Biochemist: The target is a transcriptional regulator from Bacillota: MKTRADIYGHEATELLRIISMYPGLSEKQLCRFYPDREDVTKNLLSHLSRQGRTRQTDTGGYFPYRNDRMETDSGMVRAAWVLLDFIDRAEYHSSSEFPVKIAFFSGGELYEIIHAAAGQEAIASHALRQSRDSGSRRIVLVDSPEQIPLLEFPGITGFCTVDAAGNVSYYKKST

The starting design is a 64-residue minibinder: MKMVRFLARKFGSAEEAEEMVRRYRAGDREYLEQYAEPHLIEAIRKEYGLSVEEILEALKRLLQ

This is the structural model for those sequences.
Amino acid sequence: MKTRADIYGHEATELLRIISMYPGLSEKQLCRFYPDREDVTKNLLSHLSRQGRTRQTDTGGYFPYRNDRMETDSGMVRAAWVLLDFIDRAEYHSSSEFPVKIAFFSGGELYEIIHAAAGQEAIASHALRQSRDSGSRRIVLVDSPEQIPLLEFPGITGFCTVDAAGNVSYYKKST
Amino acid sequence: MKMVRFLARKFGSAEEAEEMVRRYRAGDREYLEQYAEPHLIEAIRKEYGLSVEEILEALKRLLQ
């Protein structure tokens, strides 16, 4: 019989880390981190929930177990879909600080997935100008394409939107 | 060295980085899961071919 540590395994620890970095992700999104192992991932999610390590909301999002209630960040949920488009070539990824939702490295280059919520364009642009020496490549998630002309800062590689089904559409900034 | 610069953002001082290295070398699982970035450290080692000592030296320079 395996020990308790063997039962949870390295994979359960990894999945819990993902849920903790990106609270509110759906089962479908979490399975996309491990595309060849969907059934294993589903079983691990059930196991973590039964052990009280995670909770699932009525809308299906997974959160780490905590004393305080966390609310779903729709910007994070959508940013995770963008990350998943690049997951097969992401050497490292993590949550980051406002206005960056997710940072990831590919080929030693830093990519930042930024959610520029409607009404926050100036605040986000100001914050991102303050880091002018970062050299990062910035993928800017907007709530609608009409925001694109309002966003100006260094490193913009492209803009995107994410629909309710998780489909990502990419746009280039007009010159 | 962009990954090392990113790792350095996690620390407020060189002393904190030295503690992370000490705990990493000791295999302190609880510390690593809560306070260290073992996944980023491993990615740095693979990407740049640096040892943990070399990572610490780079962190100390960035945190001075």

How does it sit on the target?

Structural biologist: From the binder's first helix, K2 forms a salt bridge with target E109, M3 rests against target E91 and F105, and F6 meets a hydrophobic patch of target A103, F105 and L110. In the third helix, E33 lies against target T13. In the fourth, H39 hydrogen-bonds to target R17, H39 and L40 both touch target Y92, and E47 sits near target E91, another acid. These structures are models, and every effect on binding is an estimate from them, untested by experiment.

Biochemist: Does the first step, K2D with M3L and H39D, weaken or strengthen binding?

Structural biologist: It weakens predicted binding greatly, so the starting design remains the incumbent, our best so far. The variant has no reliable placement on the target. Aspartates where the binder met target E109 and R17 could bring repulsion at the former and lose ring packing at the latter, but I can't single out any edit.

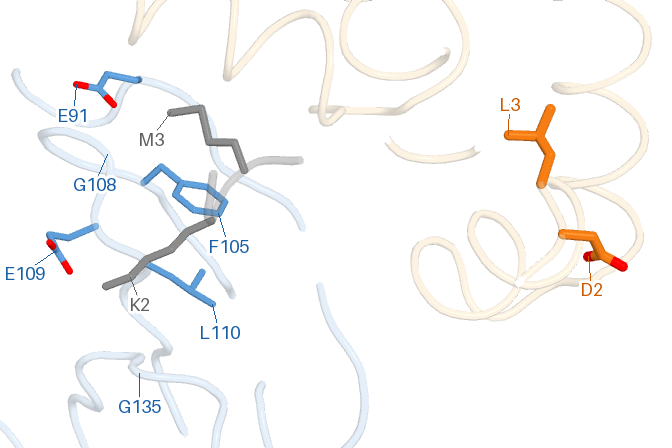
K2D and M3L, overlaid on the earlier pose near target E91, F105 and E109, with old side chains gray, new ones orange and target residues blue. In every panel, a dashed line is a polar contact in that particular model; some don't hold up in repeat predictions, and the text doesn't count them.

Biochemist: Tighter or looser binding after G12I?

Structural biologist: Much looser, by prediction. Binder G12 lies in a loop without lasting target contact, and the variant's position is uncertain, so contacts don't explain this. Glycine allows backbone angles that isoleucine resists, and the loop may need them.

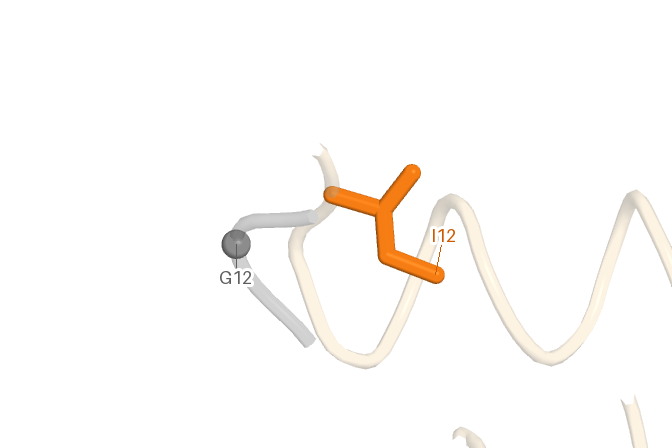
G12I, overlaid on the earlier pose, with no target residue close enough to draw.

Biochemist: How does E37L alter the way the binder recognises the target?

Structural biologist: Predicted recognition worsens. E37, in the binder's fourth helix, has no consistent partner on the target, yet with leucine there the model finds no convincing arrangement. The contacts leave the cause open.

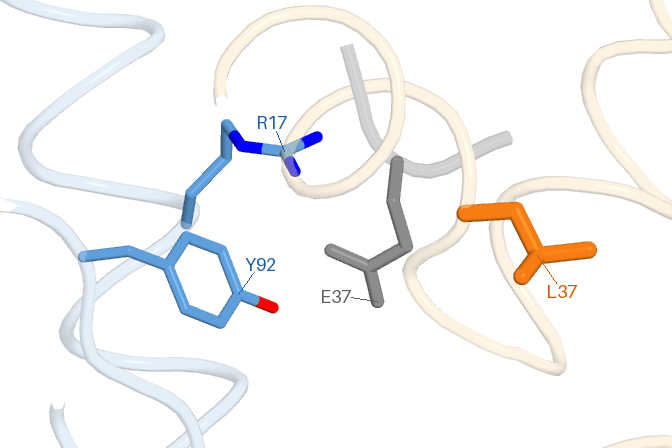
E37L, with target R17 and Y92.

Biochemist: Would you estimate that E47K improves, impairs or maintains binding?

Structural biologist: It likely improves it greatly, and this becomes the incumbent. The old glutamate faced the like charge of target E91. Lysine forms a salt bridge with that residue and lies against it and target G108, so repulsion apparently becomes attraction. Elsewhere, binder E33 gains a salt bridge with target R53 and binder A43 meets target Y92, while binder M3 leaves target E91.

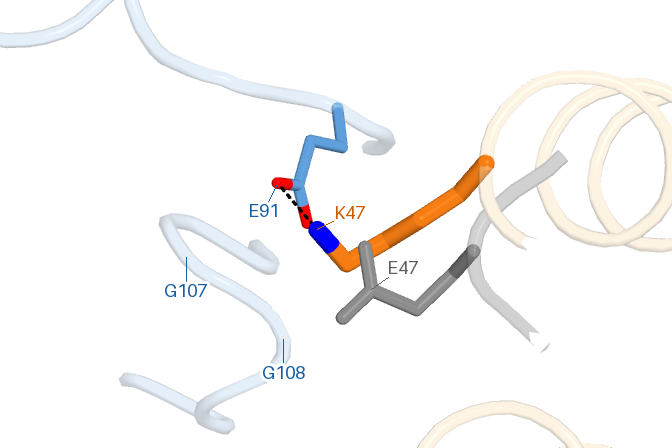
E47K, with target E91, G107 and G108.

Biochemist: With K47 in place, does A36M weaken or strengthen binding?

Structural biologist: Neither; predicted binding is about steady, and the incumbent keeps alanine. In the binder's fourth helix, A36 only grazes target Y92, whereas methionine reaches target M21 and S94. Extra contact need not bring an advantage.

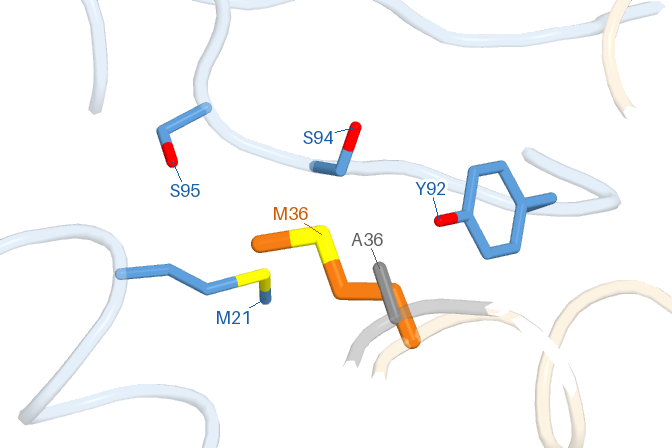
A36M, with target M21, Y92 and S94.

Biochemist: Tighter or looser after F6Y, H39W and L50M together?

Structural biologist: Tighter in the model, and all three enter the incumbent. Binder Y6 keeps phenylalanine's contacts with target F105 and L110, though not A103. Where binder H39 leaned on target R17, the larger tryptophan spreads across target H10, T13, E14 and R17. Binder position 50, in a loop, has no persistent contact either way. The broader ring is a plausible contributor, but this step doesn't isolate it.

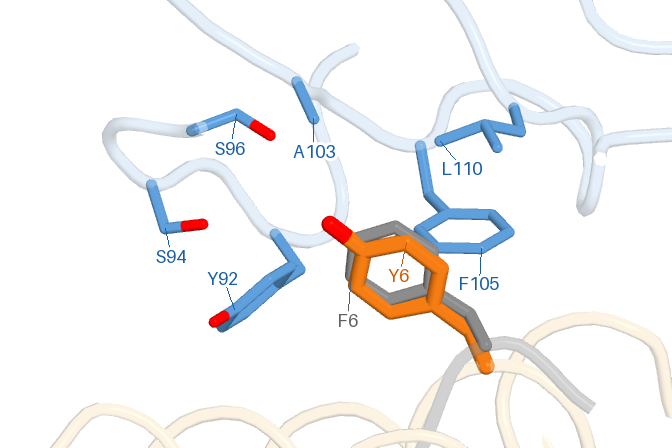
F6Y, with target A103, F105 and L110.

Biochemist: What does W39E do to recognition?

Structural biologist: It worsens in the prediction, so tryptophan stays. Glutamate forms a salt bridge with target R17 and touches target Y92, but gives up target H10, T13 and E14. Binder R9 also comes close to the like charge of target R132. I infer that the new charge pair can't replace a ring here.

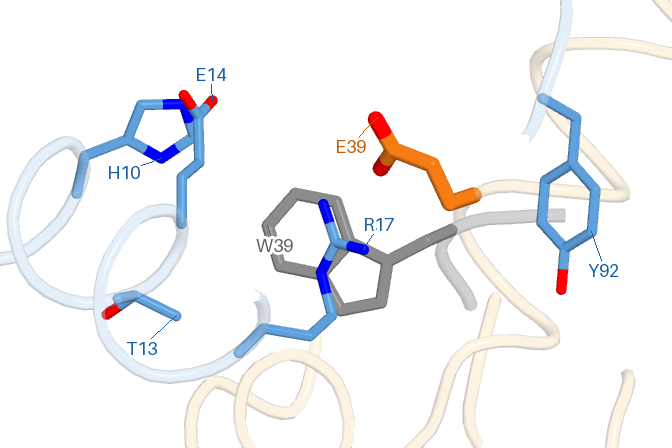
W39E, with target H10, T13, E14, R17 and Y92.

Biochemist: What's your estimate for R9N, W39K and Y48H: improved, impaired or maintained binding?

Structural biologist: Likely impaired, and severely. In the binder's first helix, N9 loses arginine's salt bridge with target D133. Binder K39 pairs with target E14 and touches target R17 and Y92, but lacks tryptophan's reach to target H10 and T13. Binder H48 loses tyrosine's faint contact with target G108. Any of these could contribute, and none is kept.

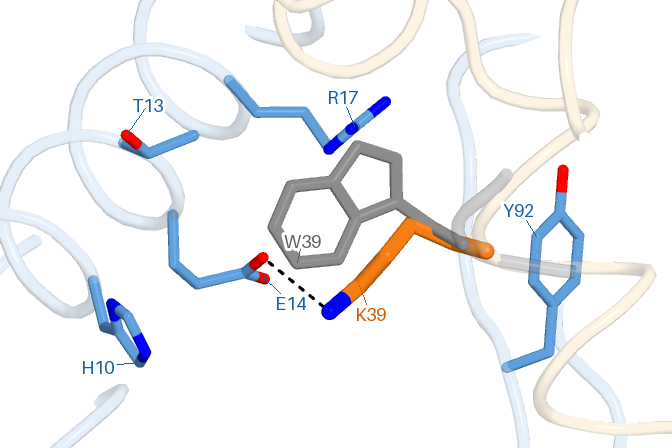
W39K, with target H10, T13, E14, R17 and Y92.

Biochemist: Does K47E weaken or strengthen binding?

Structural biologist: It sharply weakens modelled binding. The lysine's packing and salt bridge with target E91 disappear, and two acids face each other again. This reversal supports the charge explanation in a newer background, and the incumbent retains K47.

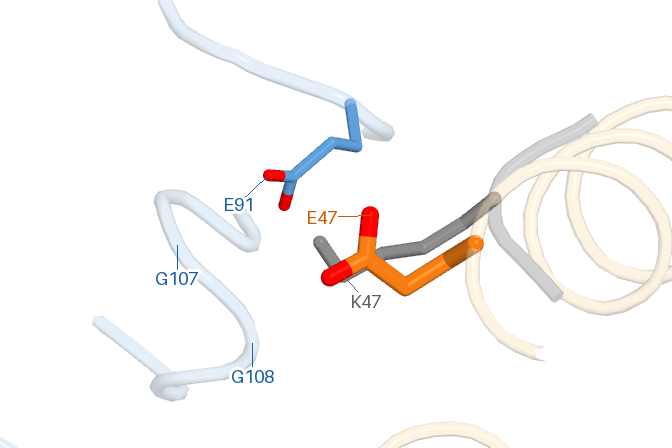
K47E, with target E91, G107 and G108.

Biochemist: Tighter or looser after W39Y?

Structural biologist: Neither, really, as predicted; W39 stays. Of tryptophan's partners, tyrosine keeps only target R17. Meanwhile binder M3 meets target E91, binder R29 hydrogen-bonds to target T13, and binder A36 settles against target Y92. Those gains may compensate, or an aromatic ring against the arginine may be enough.

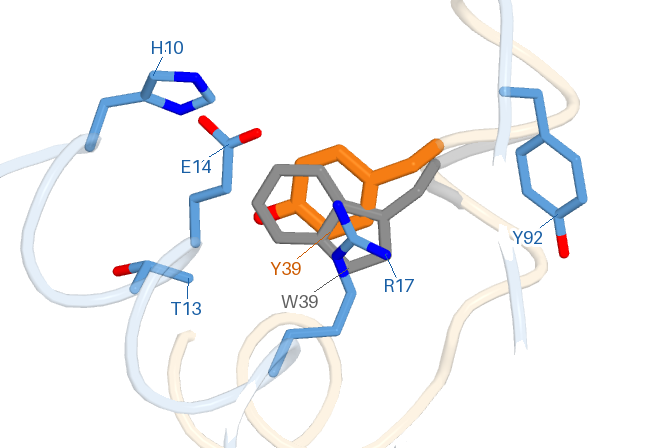
W39Y, with target H10, T13, E14, R17 and Y92.

Biochemist: How does K2L change recognition of the target?

Structural biologist: Computed recognition worsens, so the edit is dropped. Leucine touches target F105, E109 and L110, but cannot form lysine's salt bridge with E109. The charge pair seems worth more here than added hydrophobic contact.

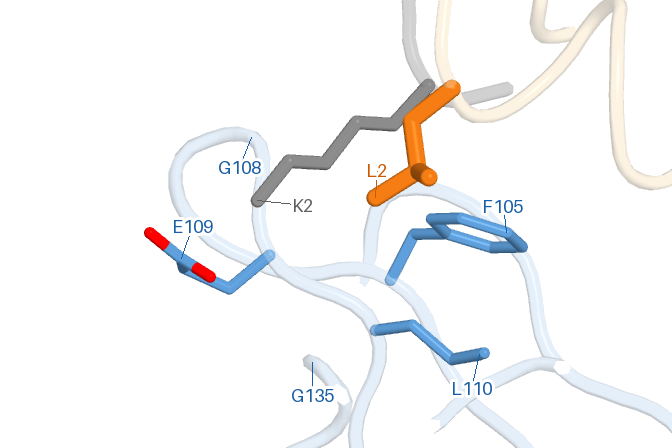
K2L, with target F105, E109 and L110.

Biochemist: Do you expect Y48N to improve, impair or maintain binding?

Structural biologist: I expect it to impair binding, and the incumbent stands. Y48, in the binder's fourth helix, just brushes target G108. Asparagine loses that, and neighbouring binder K47 loses its salt bridge with target E91. The tyrosine may help position the lysine.

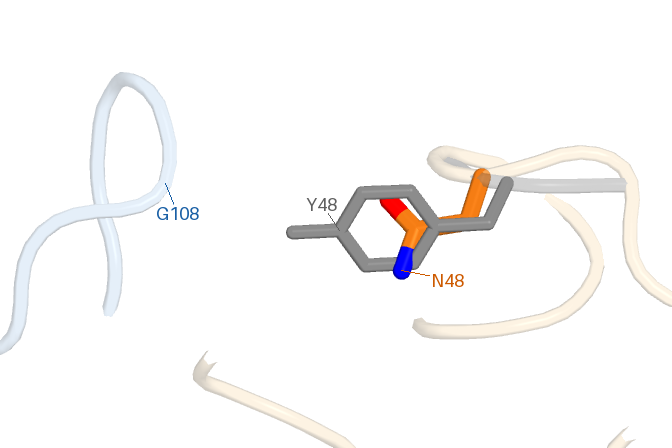
Y48N, with target G108.

Biochemist: Is binding weakened or strengthened by A36T?

Structural biologist: Neither; it's roughly steady in the model. Alanine skims target R17 and Y92, and threonine adds only a light touch on target S94. As with methionine, the larger side chain offers no clear benefit, so the binder keeps A36.

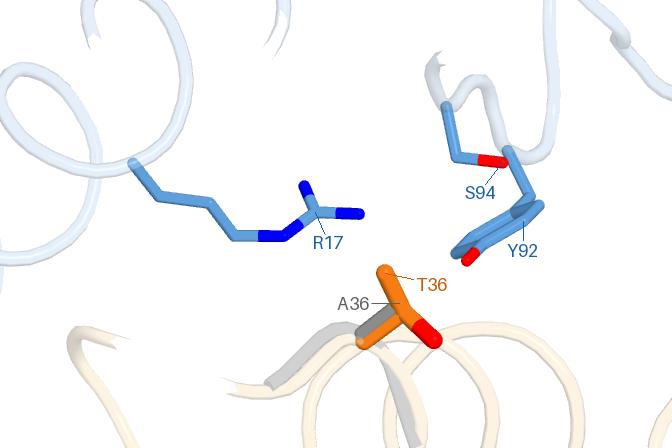
A36T, with target R17, Y92 and S94.

Biochemist: Tighter or looser with A43V?

Structural biologist: Predicted to be tighter, and valine joins the incumbent. The local contacts don't explain it: alanine, in the binder's fourth helix, rested on target Y92, while valine only grazes target E91 and Y92. However, binder M3, Y6 and R9 gain packing against target E91, A103 and D133, respectively. Binder K2 loses packing against target E109, and binder W39 leaves target H10 and E14. Perhaps valine shifts how the helices sit.

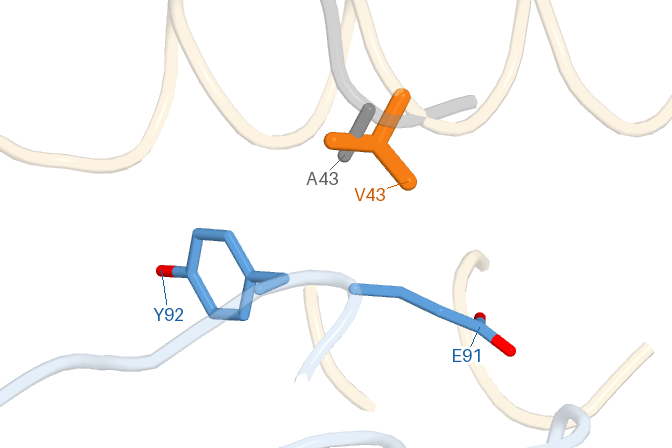
A43V, with target E91 and Y92.

Biochemist: How do R9N, Y35W and L40M together alter recognition?

Structural biologist: Predicted recognition worsens greatly, and none is carried forward. Binder R9 had salt bridges with target E112 and D133; asparagine manages only a hydrogen bond to D133. Binder loop position 35 still skims target R17, and binder M40 touches target Y92 as leucine did. Binder E33 also loses its backbone hydrogen bonds with target R17 and S20. The lost charge is a suspect, but R9N never appears alone.

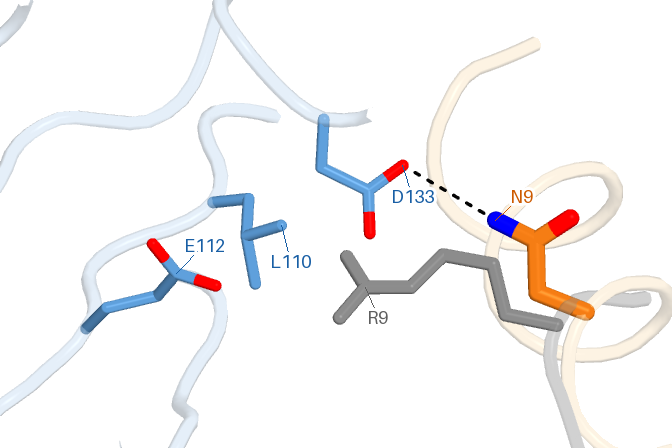
R9N, with target L110, E112 and D133.

Biochemist: Estimate whether L40V improves, impairs or maintains binding.

Structural biologist: It likely impairs it greatly, so leucine stays. Binder L40 rests against target Y92, and the valine variant has no dependable placement. Valine is shorter and less suited to helices, so it may miss the ring or disturb the fourth helix.

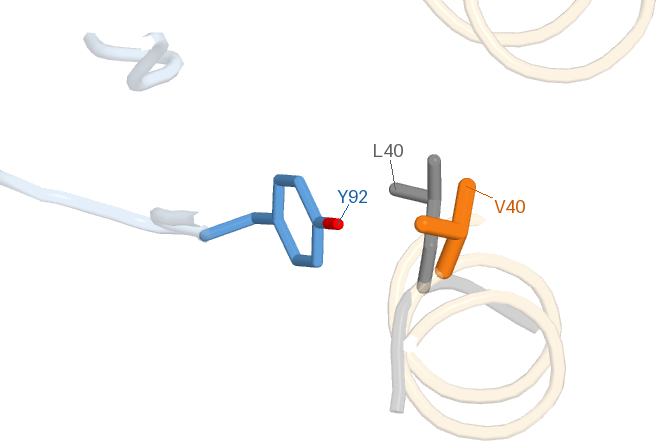
L40V, with target Y92.

Biochemist: Which design comes out best overall?

Structural biologist: The one carrying F6Y, H39W, A43V, E47K and L50M. It has a confidently modelled interface and is predicted to bind far better than the start: MKMVRYLARKFGSAEEAEEMVRRYRAGDREYLEQYAEPWLIEVIRKKYGMSVEEILEALKRLLQ

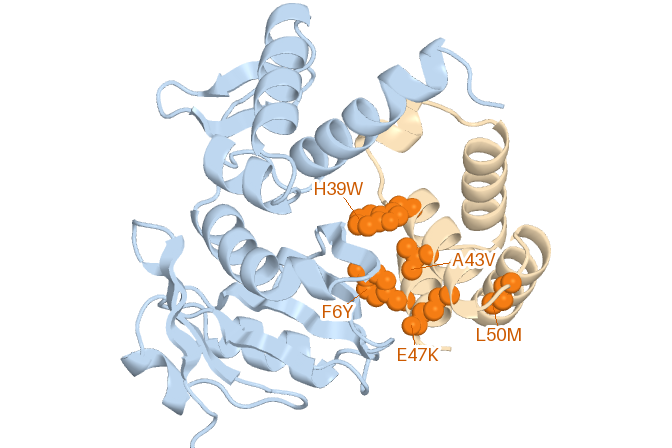
The final complex, with the target pale blue, the binder pale orange and side chains that differ from the start as orange spheres.

Biochemist: So what does this target want from a binder?

Structural biologist: The predictions favor positive side chains facing its acids. The clearest case is binder K47 at target E91, followed by binder K2 at target E109. Binder R9 at target E112 and D133 fits too, though that evidence comes from combined edits.

They also favor hydrophobic and aromatic packing: binder M3 and Y6 around target F105, leucine at binder 40 against target Y92, and tryptophan or tyrosine at binder 39 against target R17. Binder E33 links target T13, L16, R17, S20 and R53, although no step varies it. Within the binder, valine is preferred to alanine at 43, and position 36 tolerates methionine or threonine without gain.

They disfavor an acid at binder 47 or 39, trading the charge at binder 2 for leucine, and shortening binder L40 to valine. They also favor keeping binder G12, E37 and Y48: a residue with little or no target contact is not necessarily free to change.